Q: A tryptophan on a loop stands out at the site on this target, a bacterial cupin. The target's sequence is MKGGPSIKHLDDVPAEEMLRYEFADGRTASIWEKWIELSPRYFAFWNKWDPGAISSQHGHTGDHSNFILAGEIRCGDVVARAGTHIMLEWGDVFGPWEAGPEGCELYGFIAGEGQPFSGDTTAYEALLKARGARSVPLPMPKRLPPWILAKLGLPFTSSTTNWTAST

The binder is a nanobody, and it starts as QVQLVESGGGLVQAGGSLRLSCAASGSTYPINLMGWYRQAPGKQRELVAAIFTDGRTDYGDFVKGRFTISRGNAKNTVYLQMNSLSVEDTAVYYCAADVAYLFTRVERYWGQGTQVTVSS

Co-folded model of the target and the binder:
């Protein structure tokens, strides 16, 4: 029998910068992520998308739900404002995604060890060109739990985060 | 830096066969999908075949069982066996690899392309 629920407030979860774009007009926009639950069986996270942040058309090897908490996120003519639930089953793809003028905040959940994969990149490439945007290389996040480091074949060093024993 | 090295293209007569290969290198993150796309002049790039790390495959409708994607013994290497080629298969064939940055981020990398020309 397990010892009870994991309970966390977002204020206590550190944010990681996962994506960054630079625009021809000198702007930047990032996607920030808080890893609420990060385990081999599921991944629960919070995202903050800066205004105009973009992500490719992609899916996951696990069922994936998103709930929009604030602002909006767009895919073509689809506008998902606060209160919208988006469900992608294993193998579904959707995108490219673009945050609205006030950005977007969302909660997401991915079942299993779901890994992302690209859908068709044509619309994403066209959107980047239309916005004068390019992705900026970011270093690997320093706060990775031991089981991810093992999965990637990386050593457990001073870069290992202080994940709880329950992870 | 992630790099994709393609080989195996060329000129072949209709009804013939070719085998394309691609090896990906330079990634510290897992490559969870590799595949082949093609683009003929004046047409959009289209999926030919893809293979996931778990062995699942996906094929473009036009393949109709003529092509087979497979994993090589070397890490991050894939092959495309193309049989019963026709003039409609003439295109530049591009290798693609999806690098999975943890669970929420993916980047697709492309090879330089290799020309396949099928003569009647």
């Amino acid at each position: 029998m397990k010892g009870g629920p994991s309970i966390k407030h977002l204020d206590d979860v550190p944010a990681e910068e996962m994506l960054r774009y630079e625009f021809a007009d000198g702007r930047t926009a990032s996607i920030w992520e808080k890893w609420i639950e990060l385990s081999p069986r599921y991944f629960a996270f919070w995202n903050k998308w800066d205004p105009g942040a973009i992500s490719s058309q992609h899916g996951h090897t696990g069922d994936h739900s998103n709930f929009i908490l604030a602002g909006e996120i767009r895919c073509g003519d689809v506008v998902a404002r606060a209160g919208t639930h988006i469900m992608l089953e294993w193998g579904d793809v959707f995108g490219p995604w673009e945050a609205g003028p006030e950005g977007c905040e969302l909660y997401g959940f991915i079942a299993g060890e779901g890994q992302p994969f690209s859908g068709d990149t044509t619309a994403y490439e066209a959107l980047l060109k239309a916005r004068g945007a390019r992705s900026v290389p970011l270093p690997m996040p320093k706060r990775l739990p031991p089981w991810i480091l093992a999965k990637l074949g990386l050593p457990f060093t001073s870069s290992t985060t202080n994940w709880t024993a329950s992870t | 830096q992630v790099q994709l090295v393609e080989s195996g293209g060329g000129l072949v007569q209709a009804g013939g066969s070719l085998r394309l290969s691609c090896a990906a290198s330079g990634s510290t993150y897992p490559i969870n999908l590799m595949g082949w796309y093609r683009q003929a002049p004046g047409k959009q790039r289209e999926l030919v075949a893809a293979i996931f790390t778990d062995g699942r495959t996906d094929y473009g409708d036009f393949v109709k069982g003529r092509f087979t994607i497979s994993r090589g013994n070397a890490k991050n290497t894939v092959y495309l066996q193309m049989n019963s080629l026709s003039v409609e298969d003439t295109a530049v064939y591009y290798c693609a690899a999806d690098v999975a940055y943890l669970f929420t981020r993916v980047e697709r990398y492309w090879g330089q392309g290799t020309q396949v020309t099928v003569s009647s």

How do the two meet?

A: The binder's CDR2 loop lies against that tryptophan, target W90, while CDR1 touches target M140 and L152. CDR3 reaches the target strands bearing F43, H60 and P116 to S118. Numbering is sequential along each chain, not by an antibody scheme. Structures and outcomes alike are computed, not measured, with designs ranked by their predicted interfaces.

Q: What do Y29F in CDR1 and D58F in CDR2 do?

A: This variant scores above the start and becomes the running best. Without its hydroxyl, binder residue 29 keeps target M140 and adds L152. Binder D58 has no steady partner, whereas F58 rests against target W90, which binder F52 now also reaches. Both substitutions plausibly suit nonpolar surroundings, but their effects cannot be separated.

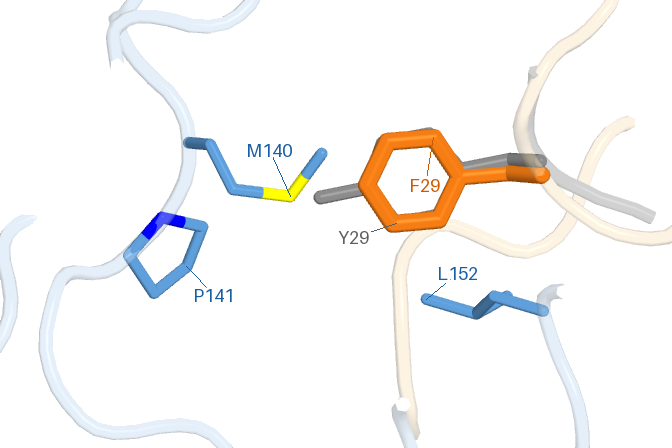
Y29F is shown with the old side chain gray, the new one orange, and target M140, P141 and L152 blue. Dashes in these pictures mark polar contacts in a single prediction; some don't hold up in repeat predictions, and the text doesn't count them.

Q: What about V106T in CDR3?

A: It scores far below the running best. Valine lies against target H58, P116 and F117, while threonine keeps only P116. The two are similar in size, so the likely problem is a hydroxyl where the rings favor a methyl group.

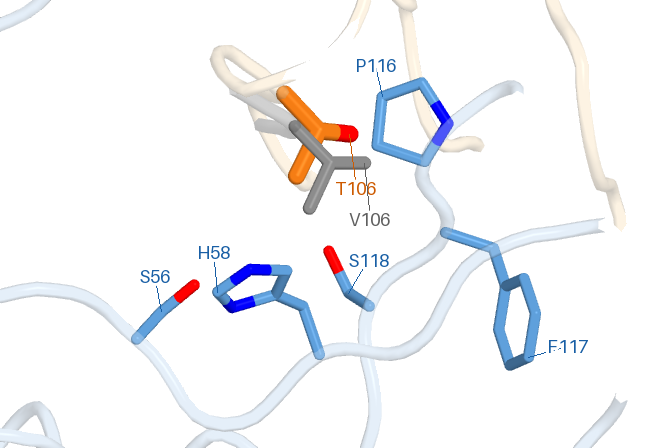
V106T appears beside target H58, P116 and F117.

Q: And F103L, in the same loop?

A: That scores below the running best. Phenylalanine touches target L38, F43, E113, W147 and I148. Leucine keeps F43 and a backbone hydrogen bond to target H60 and adds E33, but loses the rest. Binder T104 also loses its hydrogen bond to target E33. In this pose, the smaller side chain seems to lack reach.

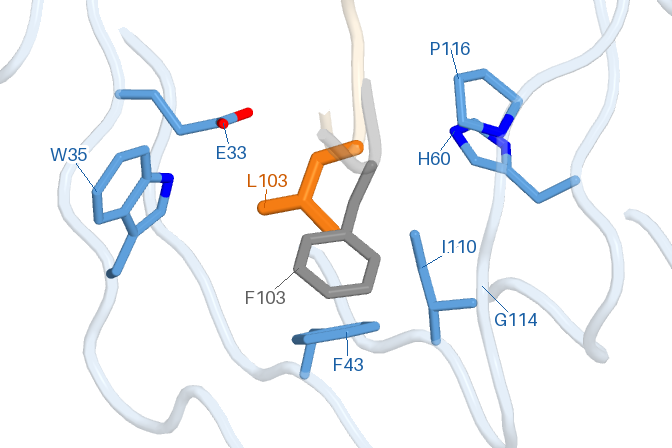
F103L is drawn among target E33, W35, F43 and H60.

Q: How do F52Y in CDR2 and F103Y fare together?

A: They score far below the running best. Binder F52 sits against target T61, W90 and F117, but Y52 only grazes the surface. Binder Y103 gains a hydrogen bond to target K151 while losing contacts that include W147 and I148. Either added hydroxyl could be disturbing nonpolar packing.

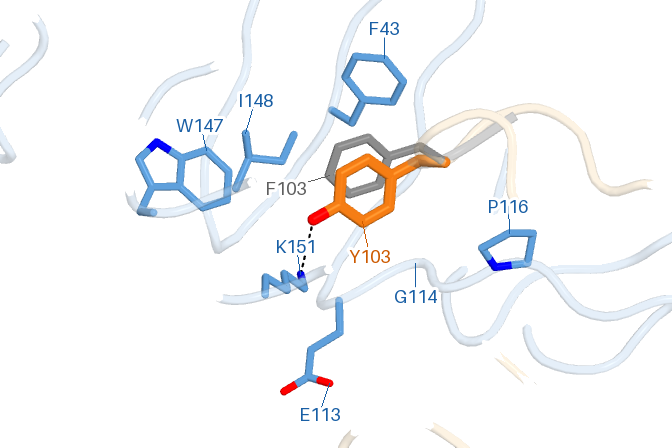
F103Y is shown with target F43, W147, I148 and K151.

Q: What happens with N32Y in CDR1 plus F103N?

A: The variant scores far below the running best, and its pose shifts. Binder Y32 loses the hydrogen bonds that asparagine makes to the target backbone at Q115 and P116. Binder N103 bonds to target E33 and H60 but gives up L38, W147 and I148. The new polar contacts apparently do not repay the combined losses.

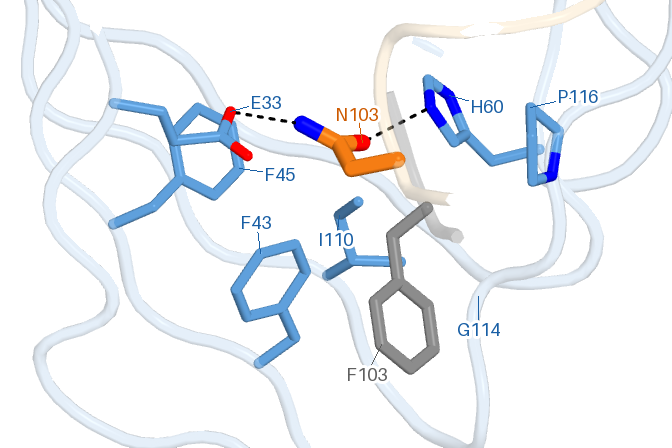
F103N sits near target E33, F43, F45 and H60.

Q: What of D98N with R105A, both in CDR3?

A: This pair scores far below the running best and adopts a different pose. Binder D98 touches target F117 and hydrogen bonds to both the backbone and side chain of S118, whereas N98 retains only the side-chain bond. Binder A105 still touches target L19, as arginine does, so the visible loss is at position 98.

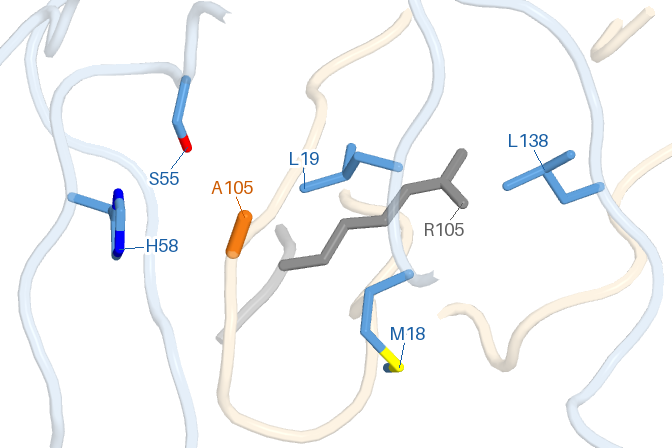
R105A is pictured with target M18, L19 and S55.

Q: And the CDR3 pair R105V and R108E?

A: It scores far below the running best. The arginines touch target L19, S118 and T121, but the variant cannot be placed reliably, so its contacts are unknown. Removing two positive charges and adding a negative one may contribute.

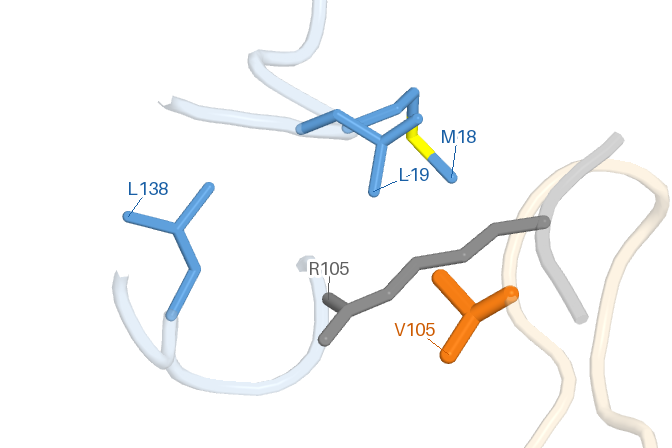
R105V is shown alongside target M18, L19 and L138.

Q: What does D98N do alone?

A: Alone, it scores far below the running best, with no dependable pose. This isolates position 98. Asparagine is nearly the shape of aspartate but is neutral, with a hydrogen bond donor replacing an acceptor. That suggests the backbone and hydroxyl of target S118 favor a carboxylate.

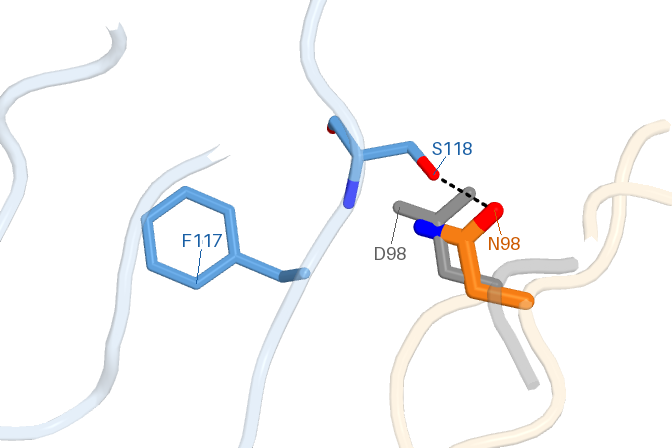
D98N appears next to target F117 and S118.

Q: Suppose D98N comes with F29L in CDR1?

A: The result again scores far below the running best. The placement is too uncertain to say whether leucine keeps the ring's contacts with target M140 and L152. Since D98N is so costly alone, little can be learned about F29L.

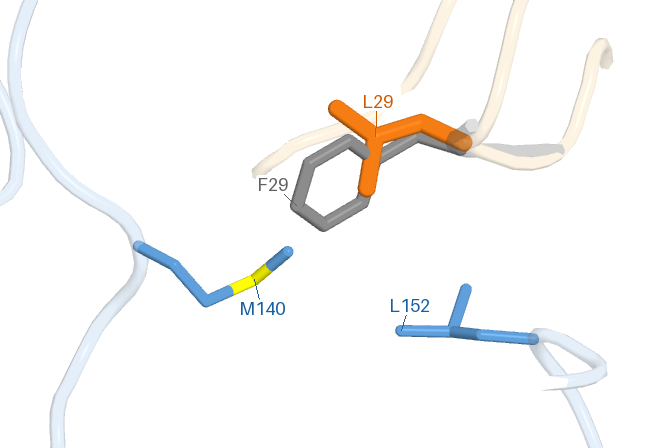
F29L, laid onto the earlier design's pose, is shown with target M140 and L152.

Q: How about T28D in CDR1 with D98I?

A: That variant scores far below the running best and finds no settled pose. Isoleucine's side chain cannot hydrogen bond to target S118, and T28D puts a charge where threonine touches the nonpolar target L154. Either could hurt.

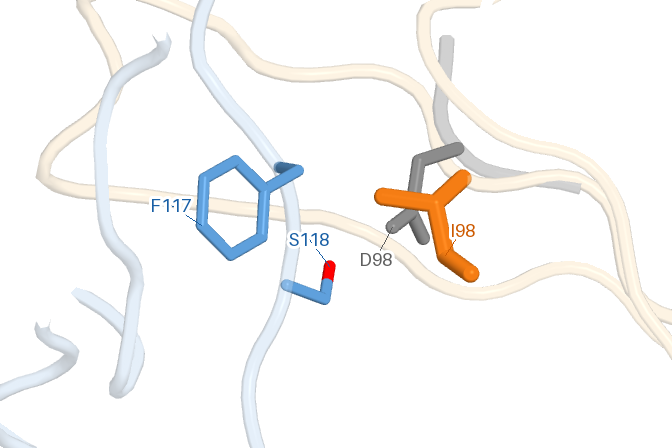
D98I, overlaid on the earlier design's pose, appears with target F117 and S118.

Q: And D98I with V106L?

A: Together they score far below the running best, and no trustworthy pose emerges. Leucine stays nonpolar but might crowd target H58, P116 and F117. With the binder's aspartate also gone, that remains a guess.

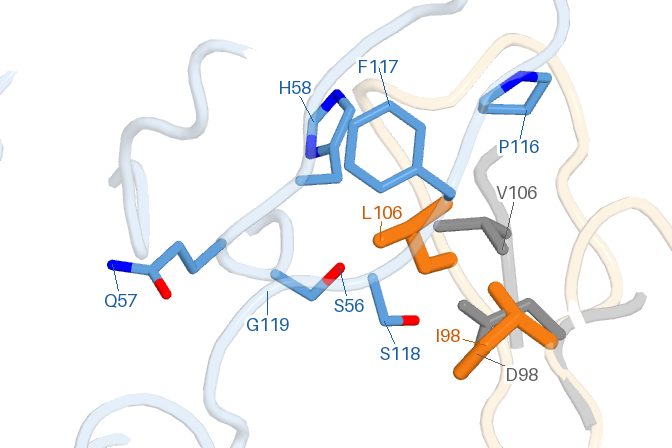
V106L and D98I are laid onto the earlier design's pose beside target H58, P116, F117 and S118.

Q: What comes of P30A in CDR1 and F52I in CDR2?

A: They score below the running best. Alanine keeps proline's contact with target L152. Isoleucine, however, loses target F117 and only brushes T61 and W90, suggesting that a flat ring spans this patch better than a branched chain.

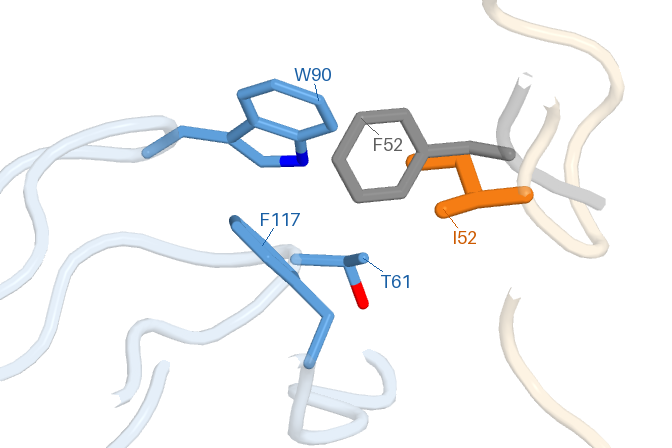
F52I is drawn with target T61, W90 and F117.

Q: Where do D98E and R105Q land?

A: The pair scores below the running best, in a shifted pose. Binder E98 keeps a hydrogen bond to the target S118 side chain but loses the backbone bond, perhaps because it is too long. Binder Q105 retains target L19 and adds hydrogen bonds to Y21, S55 and S56, while binder F52 loses target T61 and W90.

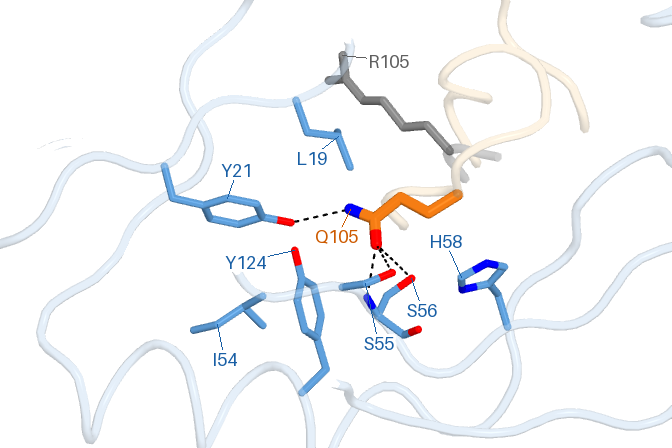
R105Q is shown among target L19, Y21, S55 and S56.

Q: What if F103L is paired with R105G?

A: This scores below the running best, and the pose moves. Binder L103 meets target F43, F45 and I110, but no longer reaches W147 or I148. Glycine, having no side chain, gives up target L19 and may loosen the loop.

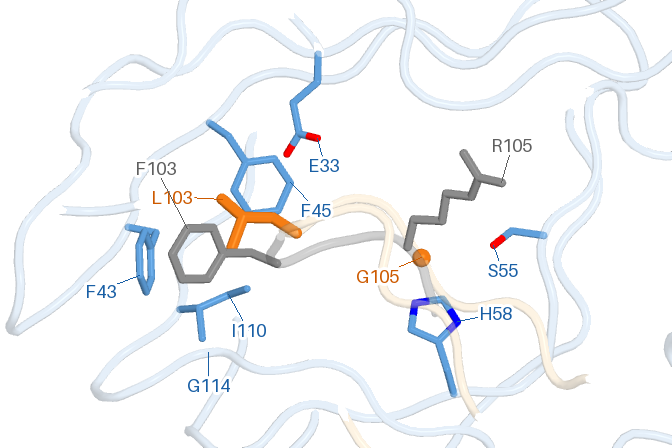
F103L and R105G appear with target F43, F45, S55 and I110.

Q: How does F29R do alongside D98H?

A: The combination scores far below the running best, and its position on the target is too uncertain to read contacts from. Arginine brings a charge to where binder F29 meets the nonpolar target M140 and L152. Histidine is bulkier than aspartate and lacks the carboxylate that bonds to target S118. Either substitution could account for the drop.

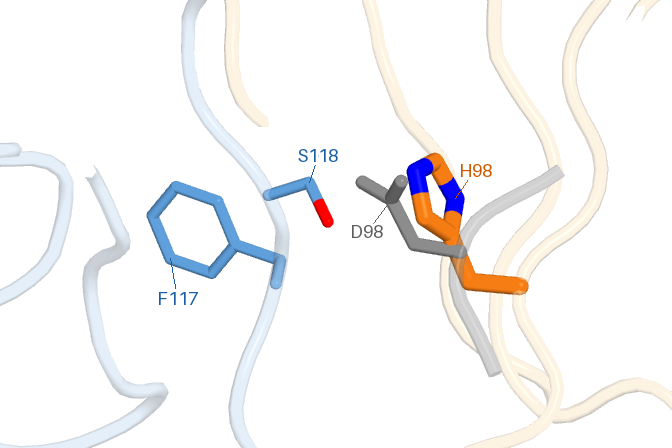
D98H is pictured beside target F117 and S118.

Q: What about D54T in CDR2 with R105Q?

A: This variant scores above the running best and replaces it. Binder residue 105 trades contact with target L19 for a hydrogen bond to S55, a natural partner for an amide. Binder residue 54 goes from grazing target W90 to grazing E113, Q115, L152 and G153; losing its charge may ease the approach to E113. The pose shifts, bringing binder T28 to the backbone of target L138, and binder F29 to target M18 and P139. Neither substitution can take sole credit.

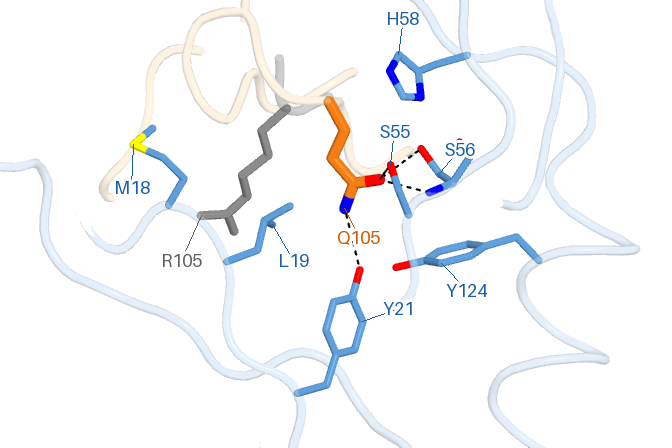
R105Q is drawn with target L19, Y21, S55 and S56.

Q: What does F103L do on this running best?

A: Here it scores above the running best and is kept, although the same substitution scores below in the earlier setting. In the shifted pose, binder F103 touches target F43, I148, K151 and L152, and leucine keeps all of these along with the backbone hydrogen bond to target H60. The ring's extra reach seems no longer to be needed. Binder W110, in the framework, gains a hydrogen bond to target T121, but the unchanged contacts at position 103 do not themselves explain the gain.

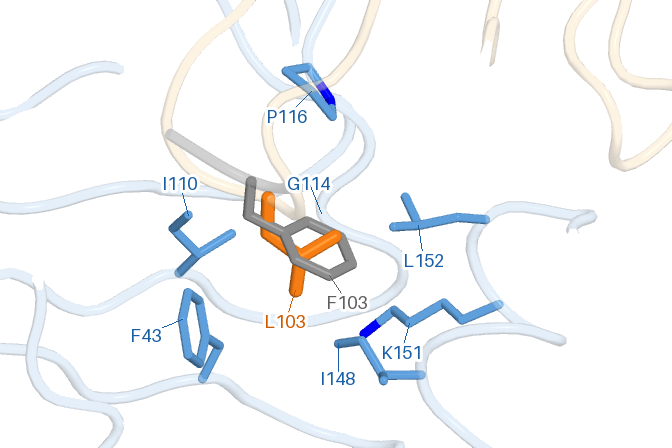
F103L is shown among target F43, I148, K151 and L152.

Q: Which design is the best overall?

A: It is that last variant, which carries Y29F, D54T, D58F, F103L and R105Q. It scores far above the start, and its interface is predicted with confidence. Its sequence is QVQLVESGGGLVQAGGSLRLSCAASGSTFPINLMGWYRQAPGKQRELVAAIFTTGRTFYGDFVKGRFTISRGNAKNTVYLQMNSLSVEDTAVYYCAADVAYLLTQVERYWGQGTQVTVSS

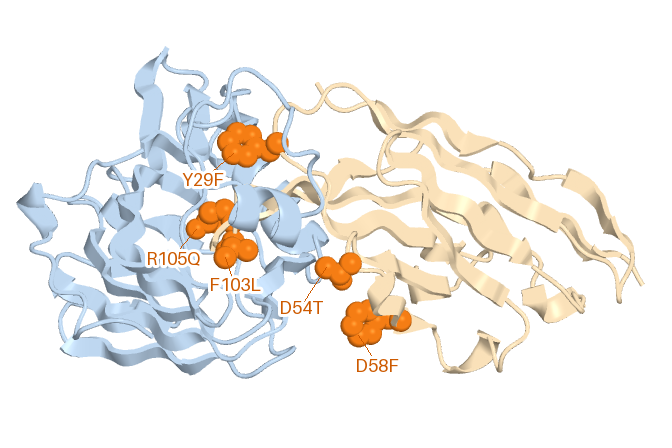
The whole final complex is shown with the target pale blue, the binder pale orange, and the side chains that differ from the start as orange spheres.

Q: So what does this target want from a binder?

A: Most clearly, the predictions favor aspartate at binder position 98, where it bonds to both the backbone and the hydroxyl of target S118. Every variant that replaces it scores lower, though only asparagine is tried alone. The one with glutamate, which keeps the charge, falls least.

Further along CDR3, they favor valine at 106 against target H58, P116 and F117, and a nonpolar side chain at 103 against target F43 and I148. Whether phenylalanine or leucine does better there depends on the rest of the binder, with leucine ahead once T54 and Q105 are present. In the final model, those two neutral polar residues hydrogen bond to target E113 and S55, respectively. The predictions also favor designs with phenylalanine at binder positions 29, 52 and 58, which meet the target loop around M140, target F117 and target W90 in turn, although none of these positions is varied alone.

They disfavor a hydroxyl at 106 and any loss of the aspartate at 98. With less certainty, because the substitutions come in pairs, they also disfavor polar side chains at 103, tyrosine or isoleucine at 52, and new charges in CDR1 where it faces nonpolar target residues.